Scientist: Our target is an F5/8 type C domain-containing protein from Nematostella vectensis: MIIELFADCQEKALGMESGAIGDSAITASSINHDLNYVPRYARLNAPSSANNGWIAGPKAADEYLQVDLGRVVAVTKVATQGRRNAPMWMKTYNIGYSTDLSTWHVYREGGNAQSPHKVFTGNSDQHTVVYGSFEEPIHARGIRFIAQSWEWHISFRVEIYGRCDI

The starting design is a 77-residue minibinder: NPVTPADIEALQQRIREARDRLEGLNRQDARNFLLLAERELAEIQREAGNRTPAQQQEAFEALKNGVERLLEIIKQQ

Structure prediction before any mutation:
């Protein structure tokens, strides 16, 4: 018997904004100890009653926000947004991904190990949502937004998009 | 242009005045970001010997721009 699974393979938001991705699935390389703006705040268009955006501890390249999608997903694109209530945003970033949360890869275009890590253009203001698309879907359970440049501090909000295929 | 002790002191005074204006107001996020700026300015001062003049200027100008943008946000509510 063939089970028909075709009806809902559209690209969709995976649940940062909606809350389908729970707070415990959102972690980071560091937290700014003095201010306690923690990873669970890094949700695209966060509700008005919540802080909007995580703030990394050090202002250093390779600080990252990590999202556990709970299972391997065909991830098609991501979105980034700055911090709602301060002039802070991630200007450029890499995407790390993993199928098991242990072995991590950094996304490259062109599908070969000689290509440089893809540098995605991120934000230039607090509020505008900016998308980053992959040439082909990547299969990942874990996604890392790895900061490469920023305005004032590393602080941002995100969403992840995927579909059911492959 | 190299950042001077007078430049640092001027920015520090602006941060302190803004924090004083917010004392007792229900503006904790704004107070938190001014505290962050104050601590960052102290780090710029402390790390001057470990930076080139150009690196020091870049760090100072980035902080100054961030503070000025933050102060504008605070004014607008």
């Amino acid at each position: 018997m063939i089970i028909e699974l075709f009806a809902d393979c559209q690209e969709k938001a995976l649940g940062m904004e909606s809350g389908a991705i729970g707070d415990s699935a959102i972690t980071a390389s560091s937290i700014n100890h003095d201010l306690n703006y923690v990873p669970r705040y890094a949700r695209l268009n966060a509700p008005s009653s919540a802080n909007n955006g995580w703030i990394a501890g050090p202002k250093a390249a390779d600080e990252y926000l990590q999202v556990d999608l709970g299972r391997v997903v065909a991830v098609t694109k991501v979105a980034t947004q700055g911090r709602r209530n301060a002039p802070m945003w991630m200007k450029t970033y890499n995407i790390g991904y993993s199928t098991d949360l242990s072995t991590w890869h950094v996304y490259r275009e062109g599908g070969n190990a000689q290509s440089p890590h893809k540098v995605f253009t991120g934000n230039s203001d607090q509020h505008t949502v900016v998308y980053g698309s992959f040439e082909e879907p990547i299969h990942a359970r874990g996604i890392r937004f790895i900061a490469q440049s920023w305005e004032w501090h590393i602080s941002f909000r995100v969403e992840i998009y995927g579909r059911c295929d492959i | 242009n190299p950042v001077t002790p007078a430049d640092i002191e001027a920015l520090q005074q602006r941060i302190r005045e803004a924090r004083d204006r917010l004392e007792g107001l229900n503006r904790q996020d704004a107070r938190n970001f001014l505290l962050l700026a104050e601590r960052e300015l102290a780090e710029i001062q402390r790390e001057a010997g470990n930076r080139t003049p150009a690196q020091q200027q870049e760090a100072f100008e980035a902080l100054k721009n961030g503070v000025e943008r933050l102060l504008e946000i605070i004014k607008q509510q």

How does it sit?

Colleague: Its second helix lies against the target's Leu35 and Tyr37 and neighbouring loops, while its third covers the target's Ala86, Pro87 and Trp152. These structures and all the binding changes are computational predictions, not observations.

Scientist: Each round modifies the template, the best design so far. What do the replacements N32F and L70V do?

Colleague: They score far below the template, with no reliable pose. Phe32 cannot make Asn32's side-chain hydrogen bond to target Tyr37, and Val70 offers less surface to target Pro87 and Trp152. Either could matter.

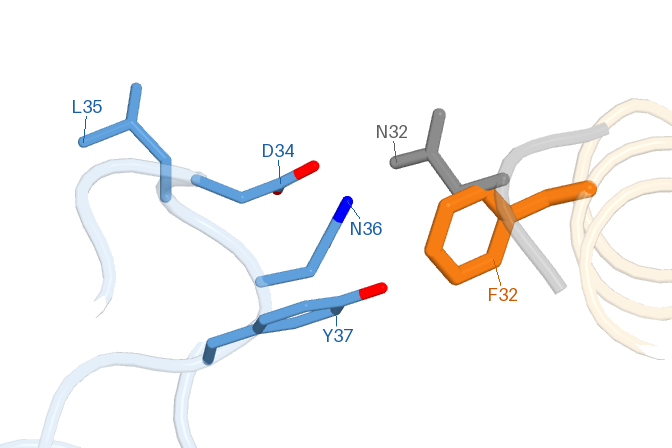
N32F near target Leu35 and Tyr37, with the old side chain gray, the new one orange and target residues blue. Dashes in these pictures mark polar contacts in a single prediction; the text counts only contacts that most of the models share.

Scientist: And D29V with L63Y?

Colleague: A large predicted loss, and the binder's placement becomes uncertain. Valine lacks the carboxylate that hydrogen-bonds to target Tyr37 and Asn85, a plausible cost, though Tyr63 might also fit poorly beside target Trp152.

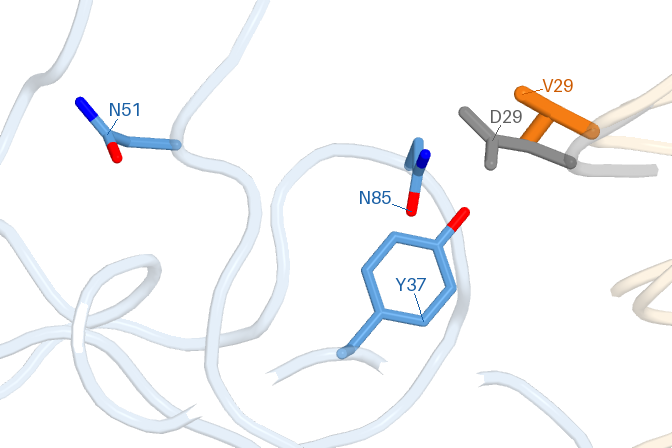
D29V beside target Tyr37 and Asn85.

Scientist: What about R39K and R69F?

Colleague: That pair underperforms in silico. Lys39 preserves the salt bridge to target Asp34. Phe69 rests against target Asn85, Ala86 and Pro87 but gives up arginine's bridge to target Glu151, and binder Leu70 loses its packing. The new contacts apparently don't compensate.

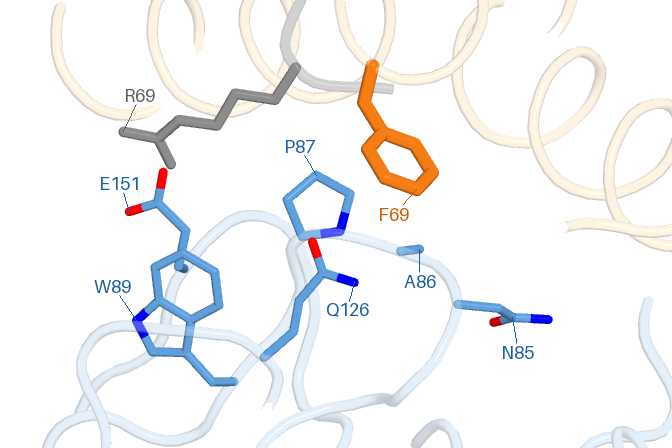
R69F near target Pro87 and Glu151.

Scientist: How do L63K and I73Y fare?

Colleague: They score below the template. Position 63 trades packing against target Trp152 for a probably repulsive approach to target Lys59. Tyr73 meets target Asn85 and Gln126 instead of Ala86, and the binder shifts, its Asp29 losing hold of target Tyr37.

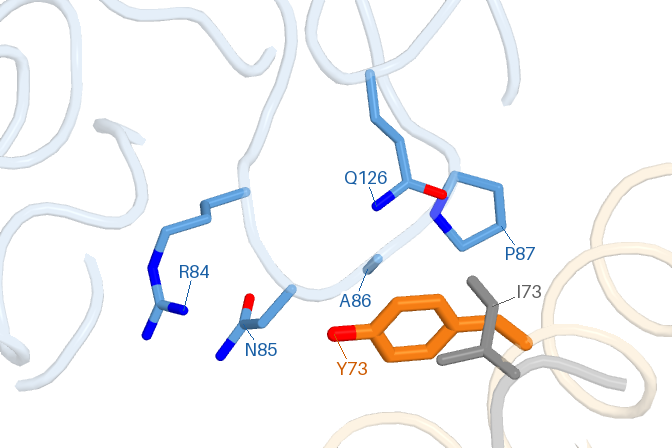
I73Y near target Asn85, Ala86 and Gln126.

Scientist: And F33M with L70E?

Colleague: A predicted loss. Met33 keeps target Tyr37, Ala86 and Met88 but misses Leu35, Arg83 and Asn85, although binder Asp29 gains a salt bridge to that arginine. Glu70 still lies against target Pro87 and Trp152, nonpolar surfaces likely to suit a charge poorly.

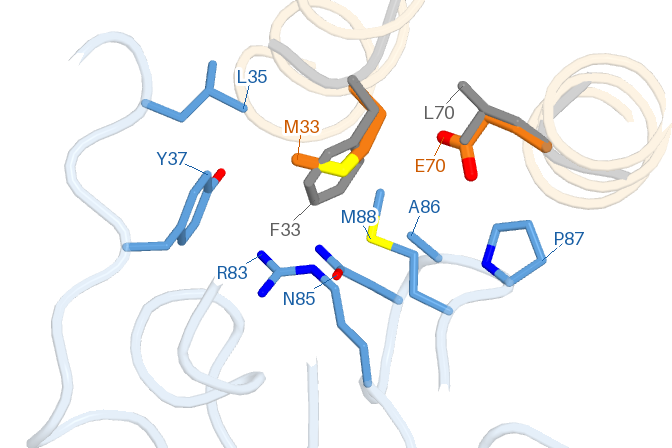
F33M and L70E with target Tyr37, Arg83 and Pro87.

Scientist: What happens with L70I and I73L?

Colleague: The variant scores below the template. Ile70 retains its partners and adds target Ala86, but Leu73 leaves that alanine and only grazes target Asn85 and Gln126. Shape seems to matter even at equal size.

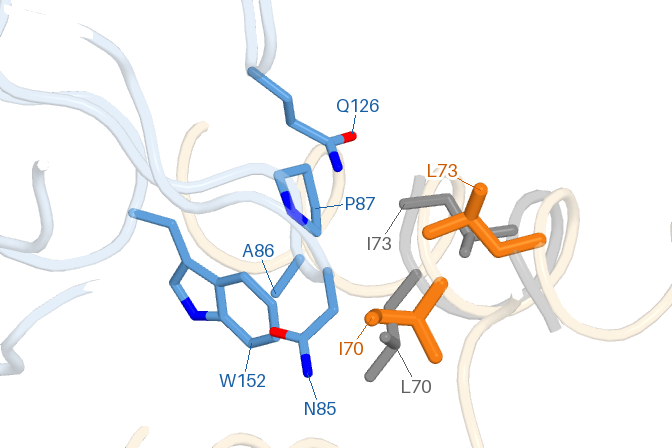
L70I and I73L near target Ala86, Pro87 and Trp152.

Scientist: A37L together with I73A?

Colleague: It underperforms badly in silico, without a dependable pose. Ala37 sits against target Trp152, where leucine may be too bulky, while shortening Ile73 probably sacrifices contact with target Ala86.

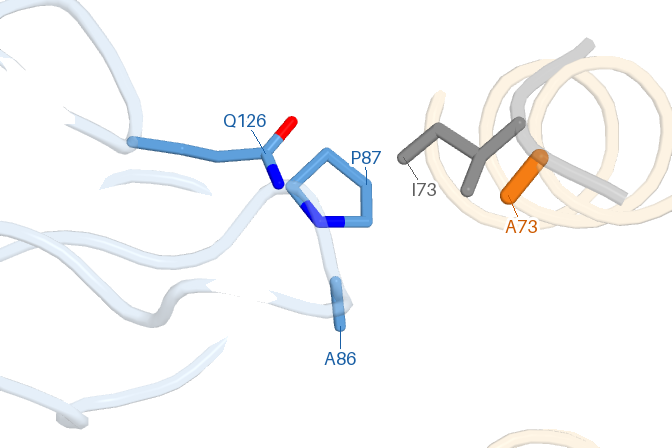
I73A laid onto the template's pose, near target Ala86 and Pro87.

Scientist: And A37G with R69V?

Colleague: A large predicted loss, again with no trustworthy placement. Glycine removes the methyl touching target Trp152 and may loosen the helix. Valine cannot reproduce Arg69's salt bridge to target Glu151.

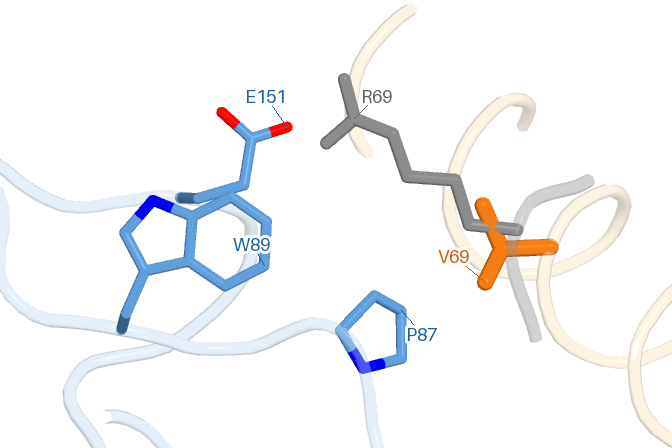
R69V laid onto the template's pose, near target Pro87 and Glu151.

Scientist: What do F33Y and L36Y give?

Colleague: They score far below the template, and the pose is unresolved. Phe33 is closely surrounded by target residues, and Leu36 fits against target Leu35 and His153. An added hydroxyl or a larger ring might crowd these sites.

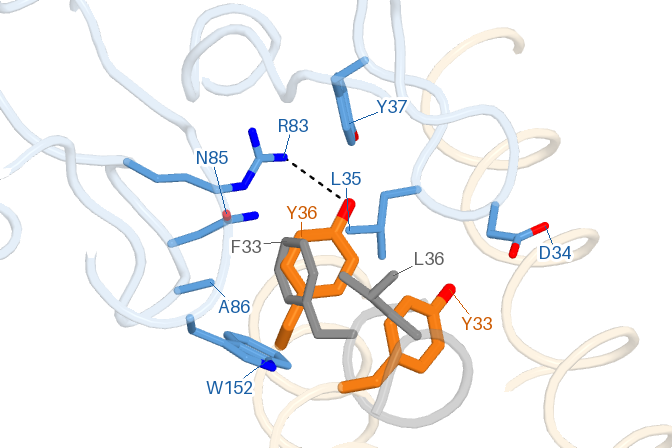
F33Y and L36Y near target Leu35, Tyr37 and Arg83.

Scientist: How about D29E and L70F?

Colleague: This round underperforms in silico. Glu29 keeps the hydrogen bonds to target Tyr37 and Asn85 but stops packing against that tyrosine, which also loses its bond to binder Asn32. Phe70 adds contact with target Ala86. The longer acid may disturb the polar network, though its effect isn't isolated.

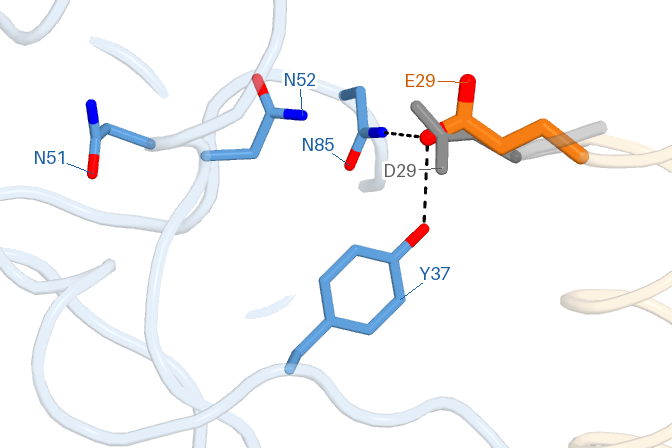
D29E beside target Tyr37, Asn52 and Asn85.

Scientist: And A62K with L63F?

Colleague: A predicted gain, so both enter the template. Their own contacts don't explain it: Lys62 approaches the like-charged target Lys91, where alanine had no steady partner, and Phe63 only brushes target Trp152, which leucine packed against. The benefit may be indirect, since binder Leu36 now reaches target Trp152, and binder Ile73 reaches target Asn85 and Gln126.

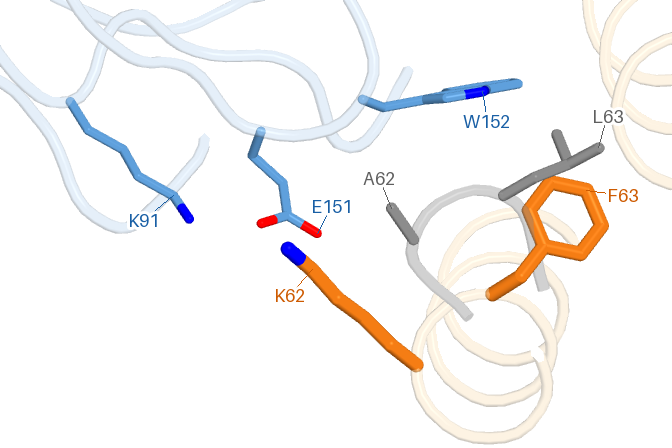
L63F and A62K near target Lys91 and Trp152.

Scientist: What about F33L and G66S?

Colleague: They score above the template and are carried forward. Leu33 packs less widely than phenylalanine but makes a backbone hydrogen bond with target Tyr37. Binder Asp29 rearranges its bond to that tyrosine and gains target Asn52 and Arg83, while binder Asn32 loses its tyrosine bond. Ser66 meets target Trp152, whereas glycine merely skimmed target Pro87. Either replacement could be responsible.

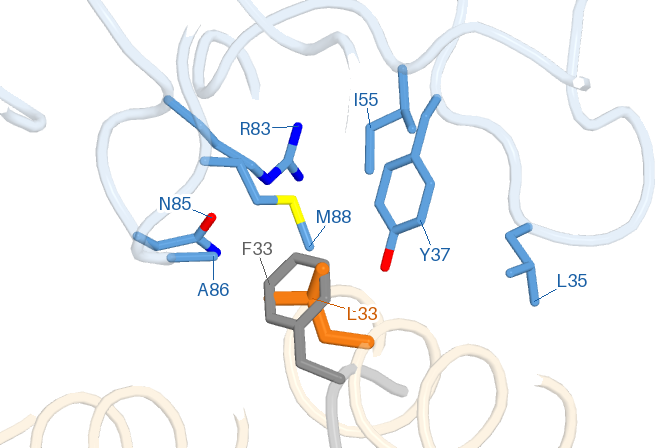
F33L among target Tyr37, Arg83 and Ala86.

Scientist: And L33F with L35F?

Colleague: A predicted loss. Phe33 recovers its broad packing, but binder Asp29 loses target Asn52 and Arg83, suggesting that the ring competes with those polar contacts. Binder position 35 also moves from target Leu35 to Asp34, probably a poorer neighbour for phenylalanine.

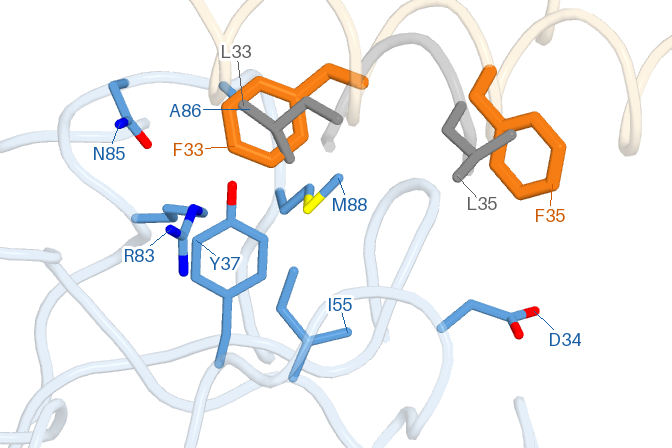
L33F and L35F near target Asp34, Tyr37 and Arg83.

Scientist: How do E40Y and V67L compare?

Colleague: They underperform in silico. Tyr40 touches target Lys59 and Trp152, but forfeits glutamate's salt bridge to that lysine and its hydrogen bonds to target Trp152 and His153, a likely cost. Leu67 also touches the tryptophan less than valine does.

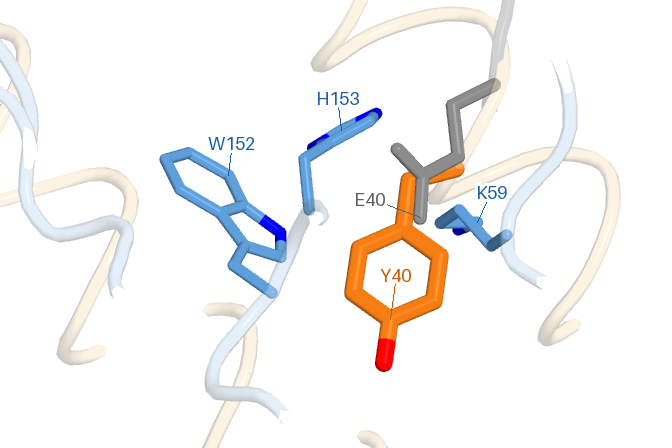
E40Y beside target Lys59, Trp152 and His153.

Scientist: And L33M with S66L?

Colleague: The pair scores below the template. Met33 adds contact with target Arg83 but drops the backbone bond to target Tyr37. Leu66 reaches target Pro87 as well as Trp152, while binder Glu40 loses its bond to that tryptophan. Extra packing may come at the expense of hydrogen bonds.

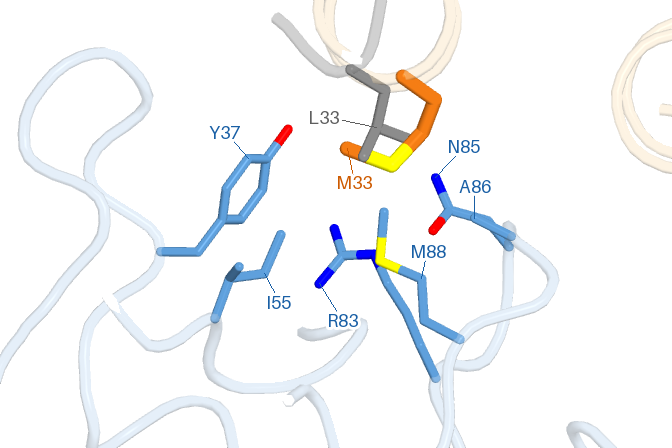
L33M near target Tyr37, Arg83 and Ala86.

Scientist: Which design comes out best overall?

Colleague: The one carrying F33L, A62K, L63F and G66S. It scores far above the start, with a confidently predicted interface: NPVTPADIEALQQRIREARDRLEGLNRQDARNLLLLAERELAEIQREAGNRTPAQQQEAFEKFKNSVERLLEIIKQQ

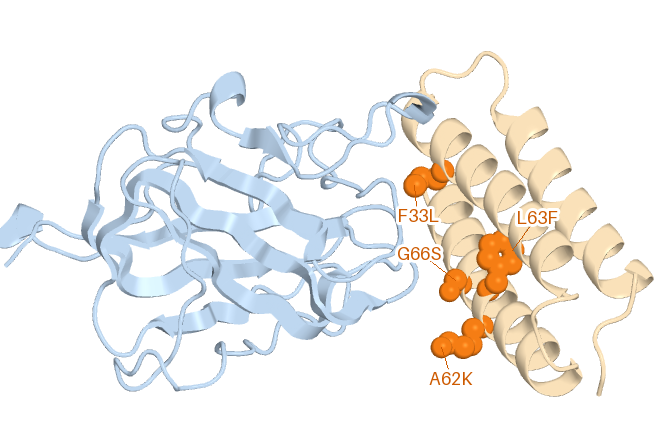
The final complex, with the target pale blue, the binder pale orange and side chains that differ from the start as orange spheres.

Scientist: So what does this target want from a binder?

Colleague: The predictions favor polar anchors around closely fitted nonpolar packing. The binder's Asp29, Arg39, Glu40 and Arg69 pair with the target's Arg83, Asp34, Lys59 and Glu151, respectively, and binder Asn32 hydrogen-bonds to the backbone of target Leu35. Binder leucines 33, 35 and 36 cover target Tyr37, Leu35 and His153. The binder's Phe63, small Ser66, Val67 and Leu70 surround target Trp152, while its Ile73 rests on target Asn85 and Ala86.

They disfavor trading those anchors for hydrophobic or aromatic side chains, putting lysine at binder position 63 or glutamate at 70, placing tyrosines at 33 and 36, and changing Ala37 or Ile73. Because the replacements come in pairs, each single-position preference remains an inference.